# Building a minibinder around a tryptophan

A tryptophan sits on a helix of gamma-aminobutyric acid receptor-associated protein-like 2, with an isoleucine beside it and a lysine and an arginine about a turn farther along. This patch of the target, here from Protostomia, faces two helices of a 66-residue minibinder.

The target sequence: MKFKFKEEHTFEHRKLESGKIRTKYPERIPVIVERDPKSHIISIDKRKFLVPNDISVAQFMWIIRKRIQLPSEKAIFLFVGKVLPQSSASMGQIYEEHGDEDGFLYIAYSGENTFGENVVTHQL

The starting binder: QPPMENGKMRLTWLLFFFILLMKKEMGKGDFKKLDEVYDEFMEKYGRDGTAEENEKRMIELIKERQ

Predicted structure:
């Protein structure tokens, strides 16, 4: 997936920006959230999040659901690269394992689990 | 970024406050109750109030469901 944030900003600017954020907010993760262009789910009106280290992936999914006002019956999935992270993992752990070289964590969201699921098990 | 904008709490900061307070007051995530508290809070208050006022409001609504 190609992130618009990377297309709109040079690596040097993204690296500088994430560095400033980490210096000012050392207990938070600079996260870029964009909709998977293949999904028909509602677009988010905010791309950049400063996420506390100790909240879980599940809790961040709840944040995204509220931000886009997704109805409770609709599914949402968060992808880091091509992988669905474990919902119990902390966002700090995801950042350590999957953070970009520019210092941001990139997350795509989708209404569909596109990685070979035959029976959909929705997270919260 | 600051938690307030034009006398209103920024939505993302309010959402993080909800998550952190629910974790503290009710333990592990009961997302059904989180939804119920959030919906009532937004109906009564929206994003009005200071961070301190909203923290107290959130705690009250959480405790009503314990």
């Amino acid at each position: 997936m190609k992130f618009k944030f990377k297309e709109e900003h040079t690596f040097e600017h993204r690296k500088l920006e994430s560095g400033k954020i980490r210096t000012k907010y050392p207990e938070r993760i600079p996260v870029i959230v964009e909709r998977d262009p293949k999904s028909h789910i509602i677009s988010i009106d905010k791309r950049k999040f400063l996420v506390p280290n100790d909240i879980s992936v599940a809790q961040f999914m709840w944040i995204i659901r509220k931000r886009i006002q997704l109805p409770s019956e609709k599914a949402i999935f968060l992808f880091v690269g091509k992988v669905l992270p474990q919902s119990s993992a902390s966002m700090g752990q995801i950042y350590e394992e999957h953070g970009d070289e520019d210092g941001f964590l990139y997350i795509a969201y989708s209404g569909e689990n596109t990685f070979g699921e035959n029976v959909v098990t929705h997270q919260l | 970024q600051p938690p307030m904008e034009n006398g209103k709490m920024r939505l993302t900061w309010l959402l993080f406050f909800f998550i952190l307070l629910m974790k503290k007051e009710m333990g592990k995530g009961d997302f059904k109750k989180l939804d119920e508290v959030y919906d009532e809070f937004m109906e009564k208050y929206g994003r009005d109030g200071t961070a301190e006022e909203n923290e107290k409001r959130m705690i009250e609504l959480i405790k009503e469901r314990q």

All structures and binding effects described here are computed predictions, not laboratory measurements. Each variant is compared with the parent, the best design so far, and its replacements carry forward only if it is predicted to bind better.

## The helices around Trp62

What happens on changing leucine 15 to glutamate, where the binder's first helix rests against the target's Trp62, Ile63 and Lys66? The variant is predicted to bind worse. No reliable placement on the target emerges, but burying a charge beside tryptophan and isoleucine probably costs more than the nearby lysine can repay.

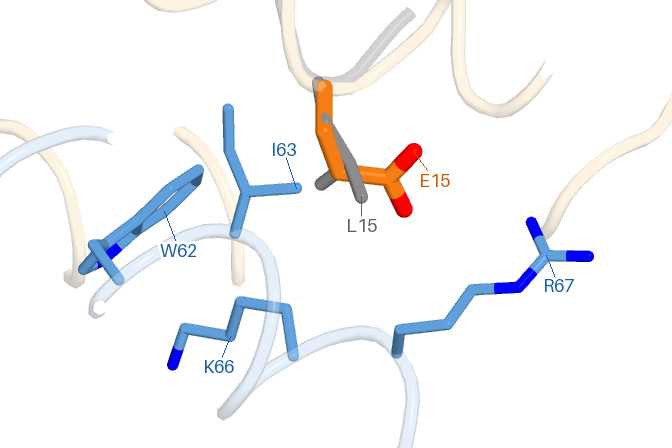
Leucine 15 to glutamate, with the old side chain in gray, the new one in orange and the target's Trp62, Ile63, Lys66 and Arg67 in blue. Dashes in these pictures mark polar contacts in a single prediction; some don't hold up in repeat predictions, and the text doesn't count them.

On the second helix, the binder's Phe31 lies against the target's Ala58, Gln59 and Trp62. How does phenylalanine 31 to tyrosine fare? Predicted binding is about the same. Tyrosine keeps those neighbors and also reaches the target's Leu124, so the added hydroxyl seems to fit without contributing much.

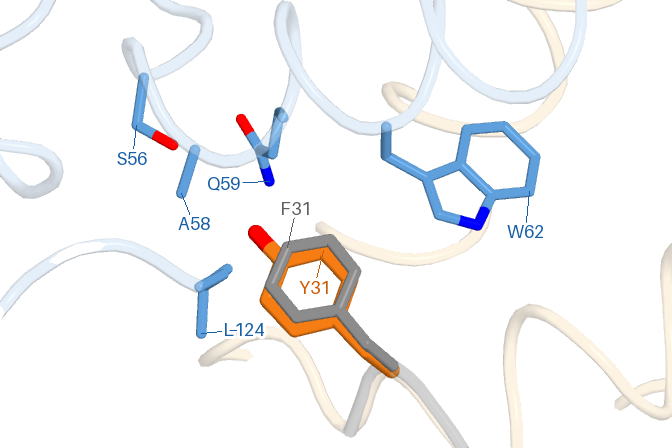
Phenylalanine 31 to tyrosine, beside the target's Ala58, Gln59, Trp62 and Leu124.

What about aspartate 35 to methionine, replacing a second-helix residue that hydrogen-bonds to the target's Trp62 and forms a salt bridge with its Lys66? This variant is predicted to bind far worse, and its position on the target is uncertain. A carboxylate can pair with both an indole NH and a lysine's positive charge, and methionine likely substitutes for neither interaction.

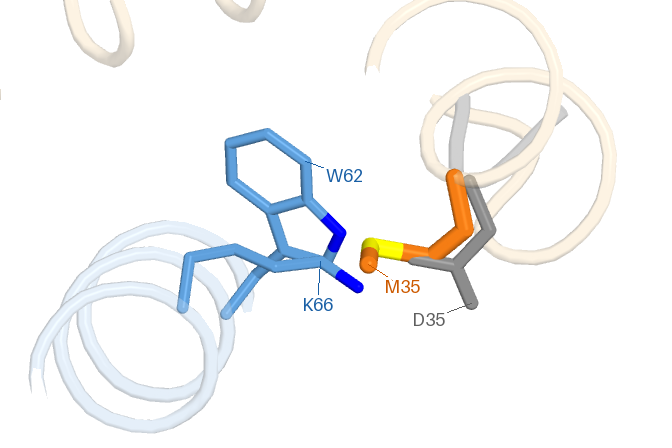
Aspartate 35 to methionine, with the variant laid onto the parent's pose beside the target's Trp62 and Lys66.

The binder's Ile19, on the first helix, nestles among the target's Ile55, Gln59, Trp62 and Ile63. What if isoleucine 19 to histidine is combined with phenylalanine 31 to tyrosine? Together they give a design predicted to bind worse, with no dependable bound arrangement. Since the tyrosine alone makes little difference, suspicion falls on histidine, a polar ring in a largely hydrophobic space.

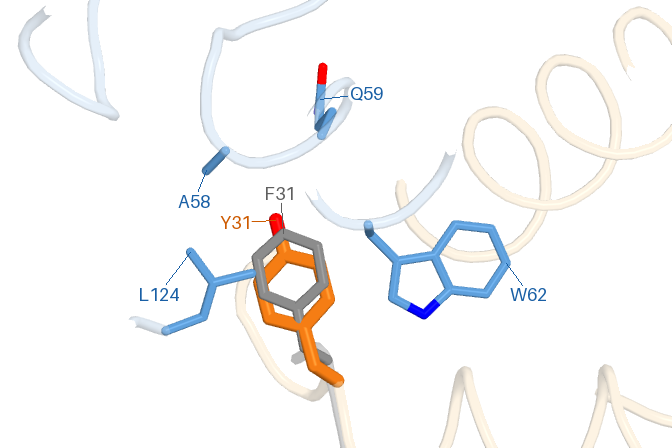
Phenylalanine 31 to tyrosine in the paired variant, near the target's Ala58, Gln59, Trp62 and Leu124.

## Along the first helix

The binder's Leu11 leans on the target's Arg67. What does leucine 11 to glutamate do beside that positive charge? The design is predicted to bind worse. Glutamate does form a salt bridge with the arginine, and the binder's Asp39 gains one with the target's Lys66, but the binder's Thr12 trades its hydrogen bond to Arg67 for simple contact. The new charge pairs may not make up for that bond and the leucine's packing.

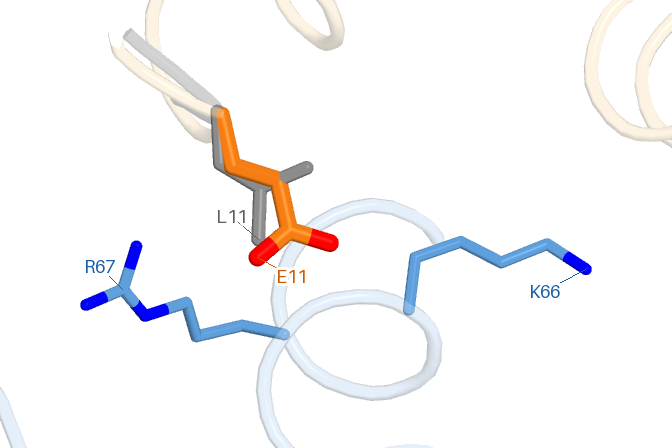
Leucine 11 to glutamate, next to the target's Lys66 and Arg67.

How does leucine 15 to valine play out, keeping a hydrophobic residue opposite the target's Trp62, Ile63 and Lys66? The valine variant is predicted to bind worse and cannot be placed with confidence. Taken with the glutamate result, this suggests that the position needs leucine's reach as well as its oily character. Valine is also less comfortable in a helix.

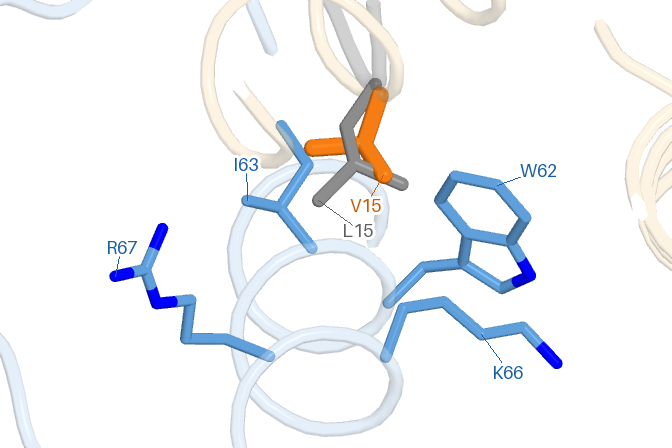
Leucine 15 to valine, facing the target's Trp62, Ile63, Lys66 and Arg67.

What follows from isoleucine 19 to glutamate, where the parent touches the target's Ile55, Gln59, Trp62 and Ile63? Predicted binding is worse, and the modelled complex is too uncertain to read. As with histidine, the likely trouble is a polar group giving up water to enter mostly nonpolar surroundings.

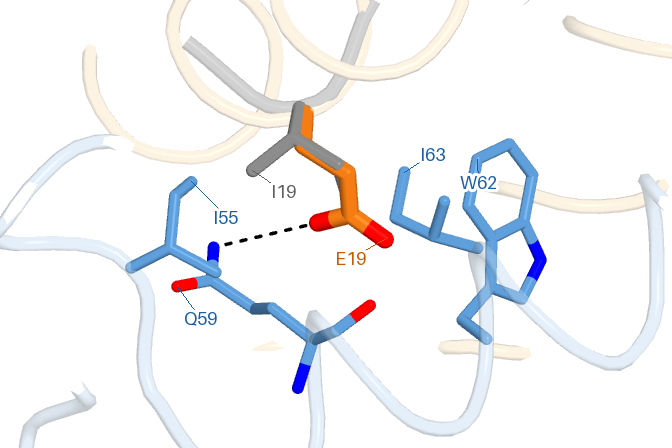
Isoleucine 19 to glutamate, among the target's Ile55, Gln59, Trp62 and Ile63.

The binder's Trp13 lies against Arg28 on a target strand, while its Phe18 meets the target's Trp62. What comes of tryptophan 13 to glutamate together with phenylalanine 18 to leucine? This variant is predicted to bind far better and becomes the parent.

The new Glu13 forms a salt bridge with Arg28, Leu18 only grazes Trp62, and the binder's Lys23 loses its hydrogen bond to the backbone of the target's Asp54. The charge pair may help, or shedding bulky rings may let the helix settle more comfortably. Neither replacement is tested alone, so neither can claim the gain.

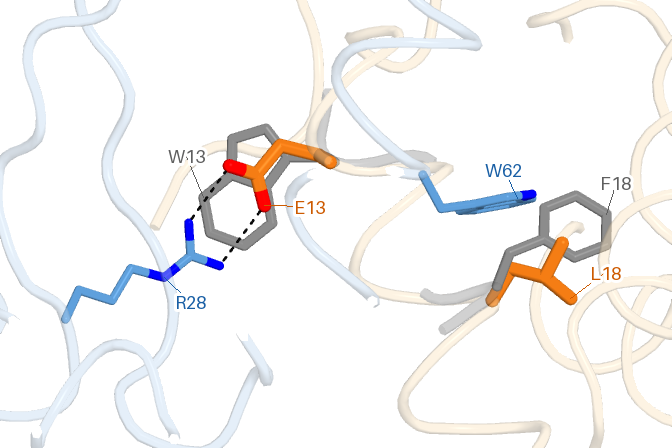
Tryptophan 13 to glutamate and phenylalanine 18 to leucine, with the target's Arg28 and Trp62.

## Between Trp62 and the Ile55 loop

Does leucine 34 to isoleucine matter, where the binder's second helix presses on the target's Trp62? The isomer is predicted to bind worse than the new parent. It still touches the tryptophan, so the contacts do not explain the difference, though branching nearer the backbone may suit the helix less well.

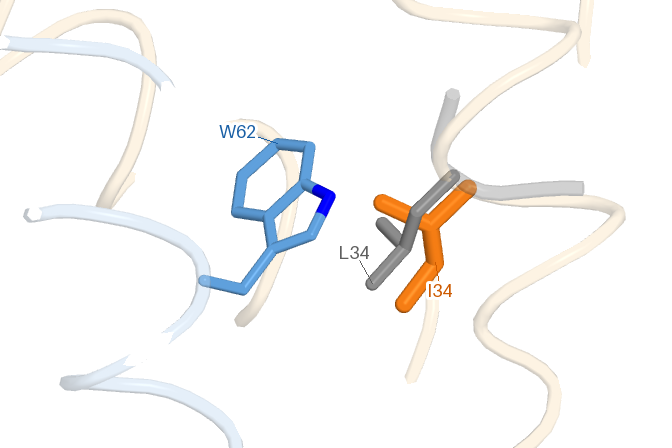
Leucine 34 to isoleucine, against the target's Trp62.

In the parent, Glu13 pairs with the target's Arg28, and Leu20, also on the first helix, touches Ile55 in a target loop. What is the effect of glutamate 13 to isoleucine plus leucine 20 to glutamine? The prediction hardly moves. Neither new residue holds a lasting contact with the target, which suggests that the salt bridge to Arg28 is dispensable.

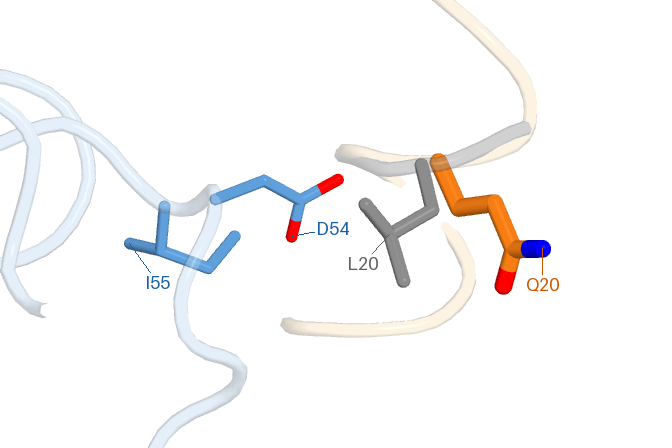
Leucine 20 to glutamine, near the target's Asp54 and Ile55.

And leucine 20 to glutamate by itself, replacing the same neighbor of the target's Ile55? It is predicted to bind about as well as the parent. The glutamate finds no consistent partner and can presumably stay in water at the rim, an option that neighboring position 19 appears to lack.

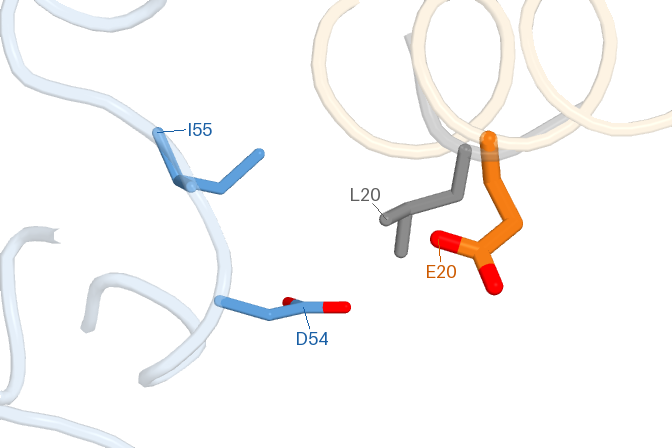
Leucine 20 to glutamate, near the target's Asp54 and Ile55.

## The second helix and the loop before it

What happens with phenylalanine 31 to alanine, which takes away the ring lying against the target's Ala58, Gln59 and Trp62? The variant is predicted to bind worse. Alanine makes no sustained contact, most likely because a methyl group cannot span the gap to the target helix.

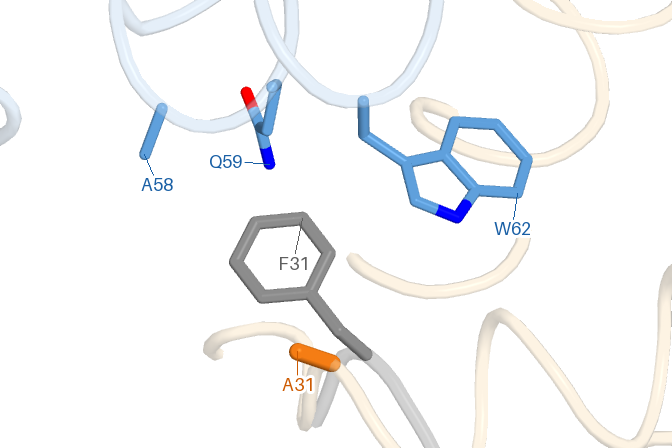
Phenylalanine 31 to alanine, opposite the target's Ala58, Gln59 and Trp62.

How does phenylalanine 31 to leucine compare on that same patch? Predicted binding stays level with the parent's. Leucine gives up the target's Ala58 but still reaches Gln59 and Trp62, so sufficient hydrophobic bulk seems to matter more than an aromatic ring.

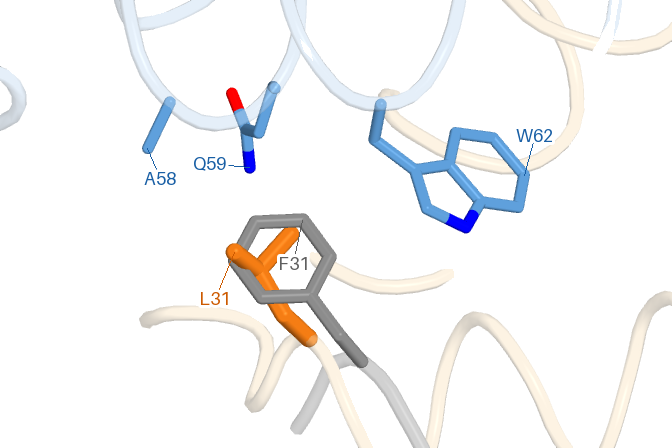
Phenylalanine 31 to leucine, opposite the target's Ala58, Gln59 and Trp62.

The binder's Gly29, in the loop between the helices, has no regular contact with the target. What does glycine 29 to valine bring? The resulting design is predicted to bind better and takes over as the parent. Valine rests against the target's Gln59, plausibly extending the interface, and it may also restrain a loop that glycine leaves flexible.

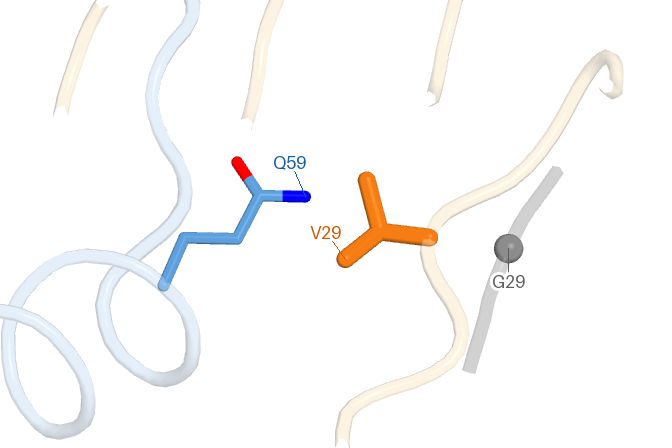
Glycine 29 to valine, beside the target's Gln59.

Farther along the second helix, the binder's Tyr38 lies across the target's Trp62 and Lys66. What about tyrosine 38 to glutamine? This one is predicted to bind far worse. Glutamine still meets the tryptophan but loses the lysine. A broad ring can cover both the indole and the lysine's hydrocarbon stem, which a slimmer, polar amide probably cannot manage.

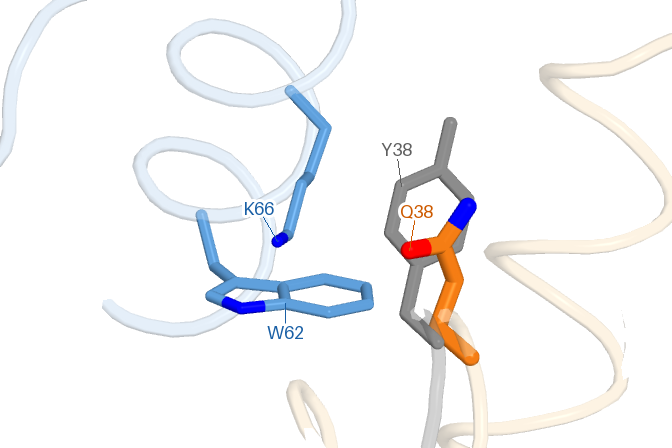
Tyrosine 38 to glutamine, with the target's Trp62 and Lys66.

## Around the edges of the site

In the current parent, Leu20 only brushes the target's Asp54 and Ile55. Does leucine 20 to isoleucine change anything? Predicted binding is essentially unchanged. Isoleucine has no persistent contact, consistent with a position that contributes little to the interface.

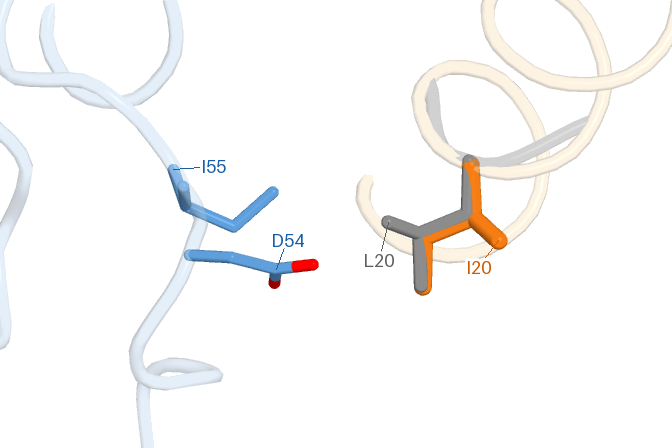
Leucine 20 to isoleucine, by the target's Asp54 and Ile55.

What of leucine 11 to tyrosine, where the first helix meets the target's Arg67? The variant is predicted to bind much like the parent. Tyrosine keeps the arginine contact and adds a hydrogen bond to the backbone of the target's Lys66. Set beside the glutamate result, this hints that packing against the arginine counts for more here than an added polar interaction.

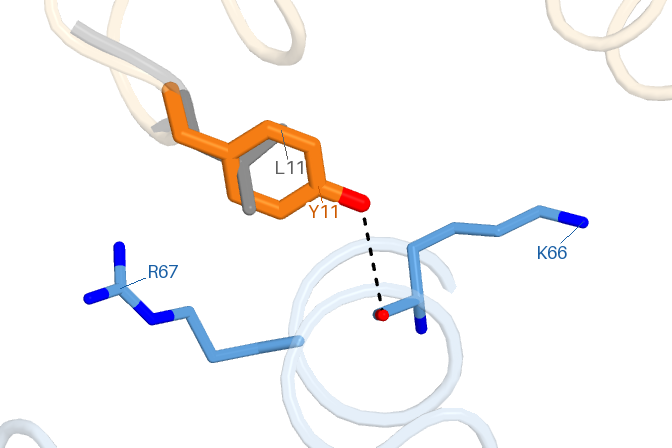
Leucine 11 to tyrosine, alongside the target's Lys66 and Arg67.

How does phenylalanine 31 to methionine fare, swapping the ring against the target's Ala58, Gln59 and Trp62 for a flexible chain? There is no appreciable change in predicted binding. Like leucine, methionine retains Gln59 and Trp62, which appears to be enough.

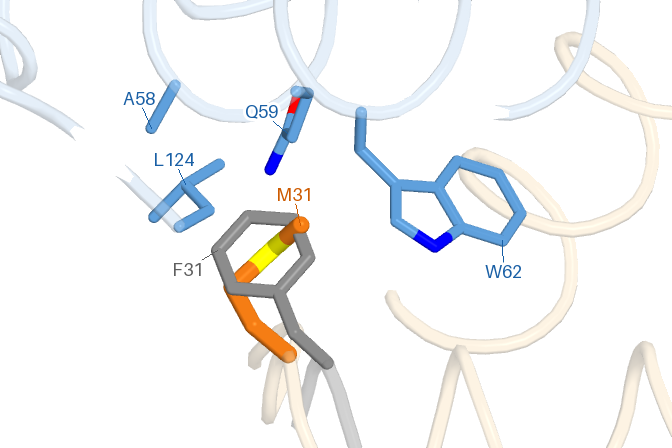
Phenylalanine 31 to methionine, with the target's Ala58, Gln59, Trp62 and Leu124.

The binder's Phe16 reaches from the first helix to the target's Val51, Pro52, Ile55, Phe60 and Ile63. What results from phenylalanine 16 to isoleucine? The variant is predicted to bind better, and the replacement is kept. Isoleucine touches only Pro52, on a target strand, so the contacts do not account for the gain. Perhaps the smaller side chain lets the rest of the helix seat more easily.

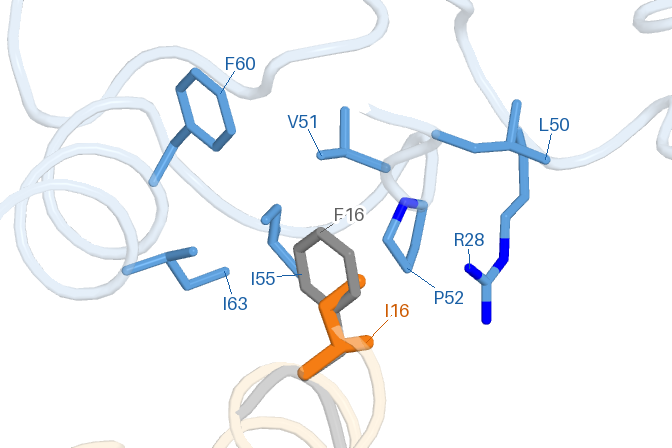
Phenylalanine 16 to isoleucine, among target residues including Val51, Pro52, Ile55, Phe60 and Ile63.

## The interface as a whole

The best design of the series carries tryptophan 13 to glutamate, phenylalanine 16 to isoleucine, phenylalanine 18 to leucine and glycine 29 to valine. It is predicted to bind far better than the start, with a confidently modelled interface.

Its sequence: QPPMENGKMRLTELLIFLILLMKKEMGKVDFKKLDEVYDEFMEKYGRDGTAEENEKRMIELIKERQ

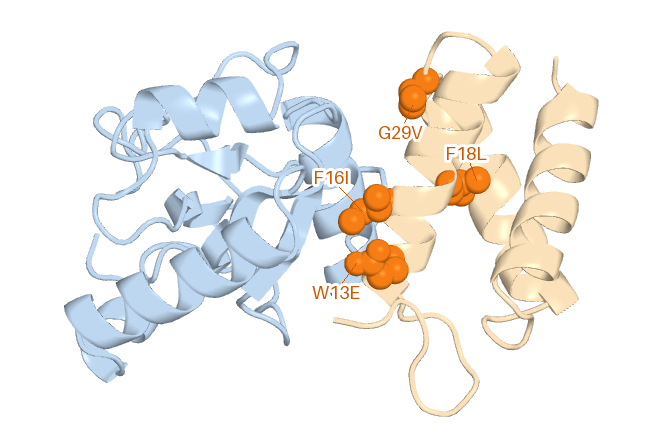
The final complex, with the target in pale blue, the binder in pale orange and side chains that differ from the start as orange spheres.

The predictions favor a binder that surrounds the target's Trp62 and engages its Lys66. On the binder, that means aliphatic Leu15, Ile19 and Leu34, the carboxylate of Asp35 and the ring of Tyr38. Position 31 needs bulk, which phenylalanine, tyrosine, leucine and methionine all supply. Around this core, the predictions prefer valine at 29 against the target's Gln59, isoleucine at 16 against its Pro52, and glutamate 13 with leucine 18 over the original aromatic pair. Binder position 20 accepts every replacement tried, and position 11 takes leucine or tyrosine.

The same predictions argue against polar or charged residues at binder positions 15 and 19, valine at 15, isoleucine at 34, alanine at 31 and glutamate at 11, despite the salt bridge it forms. The steepest predicted losses come from replacing Asp35 or Tyr38, each of which holds the target's tryptophan and lysine at once.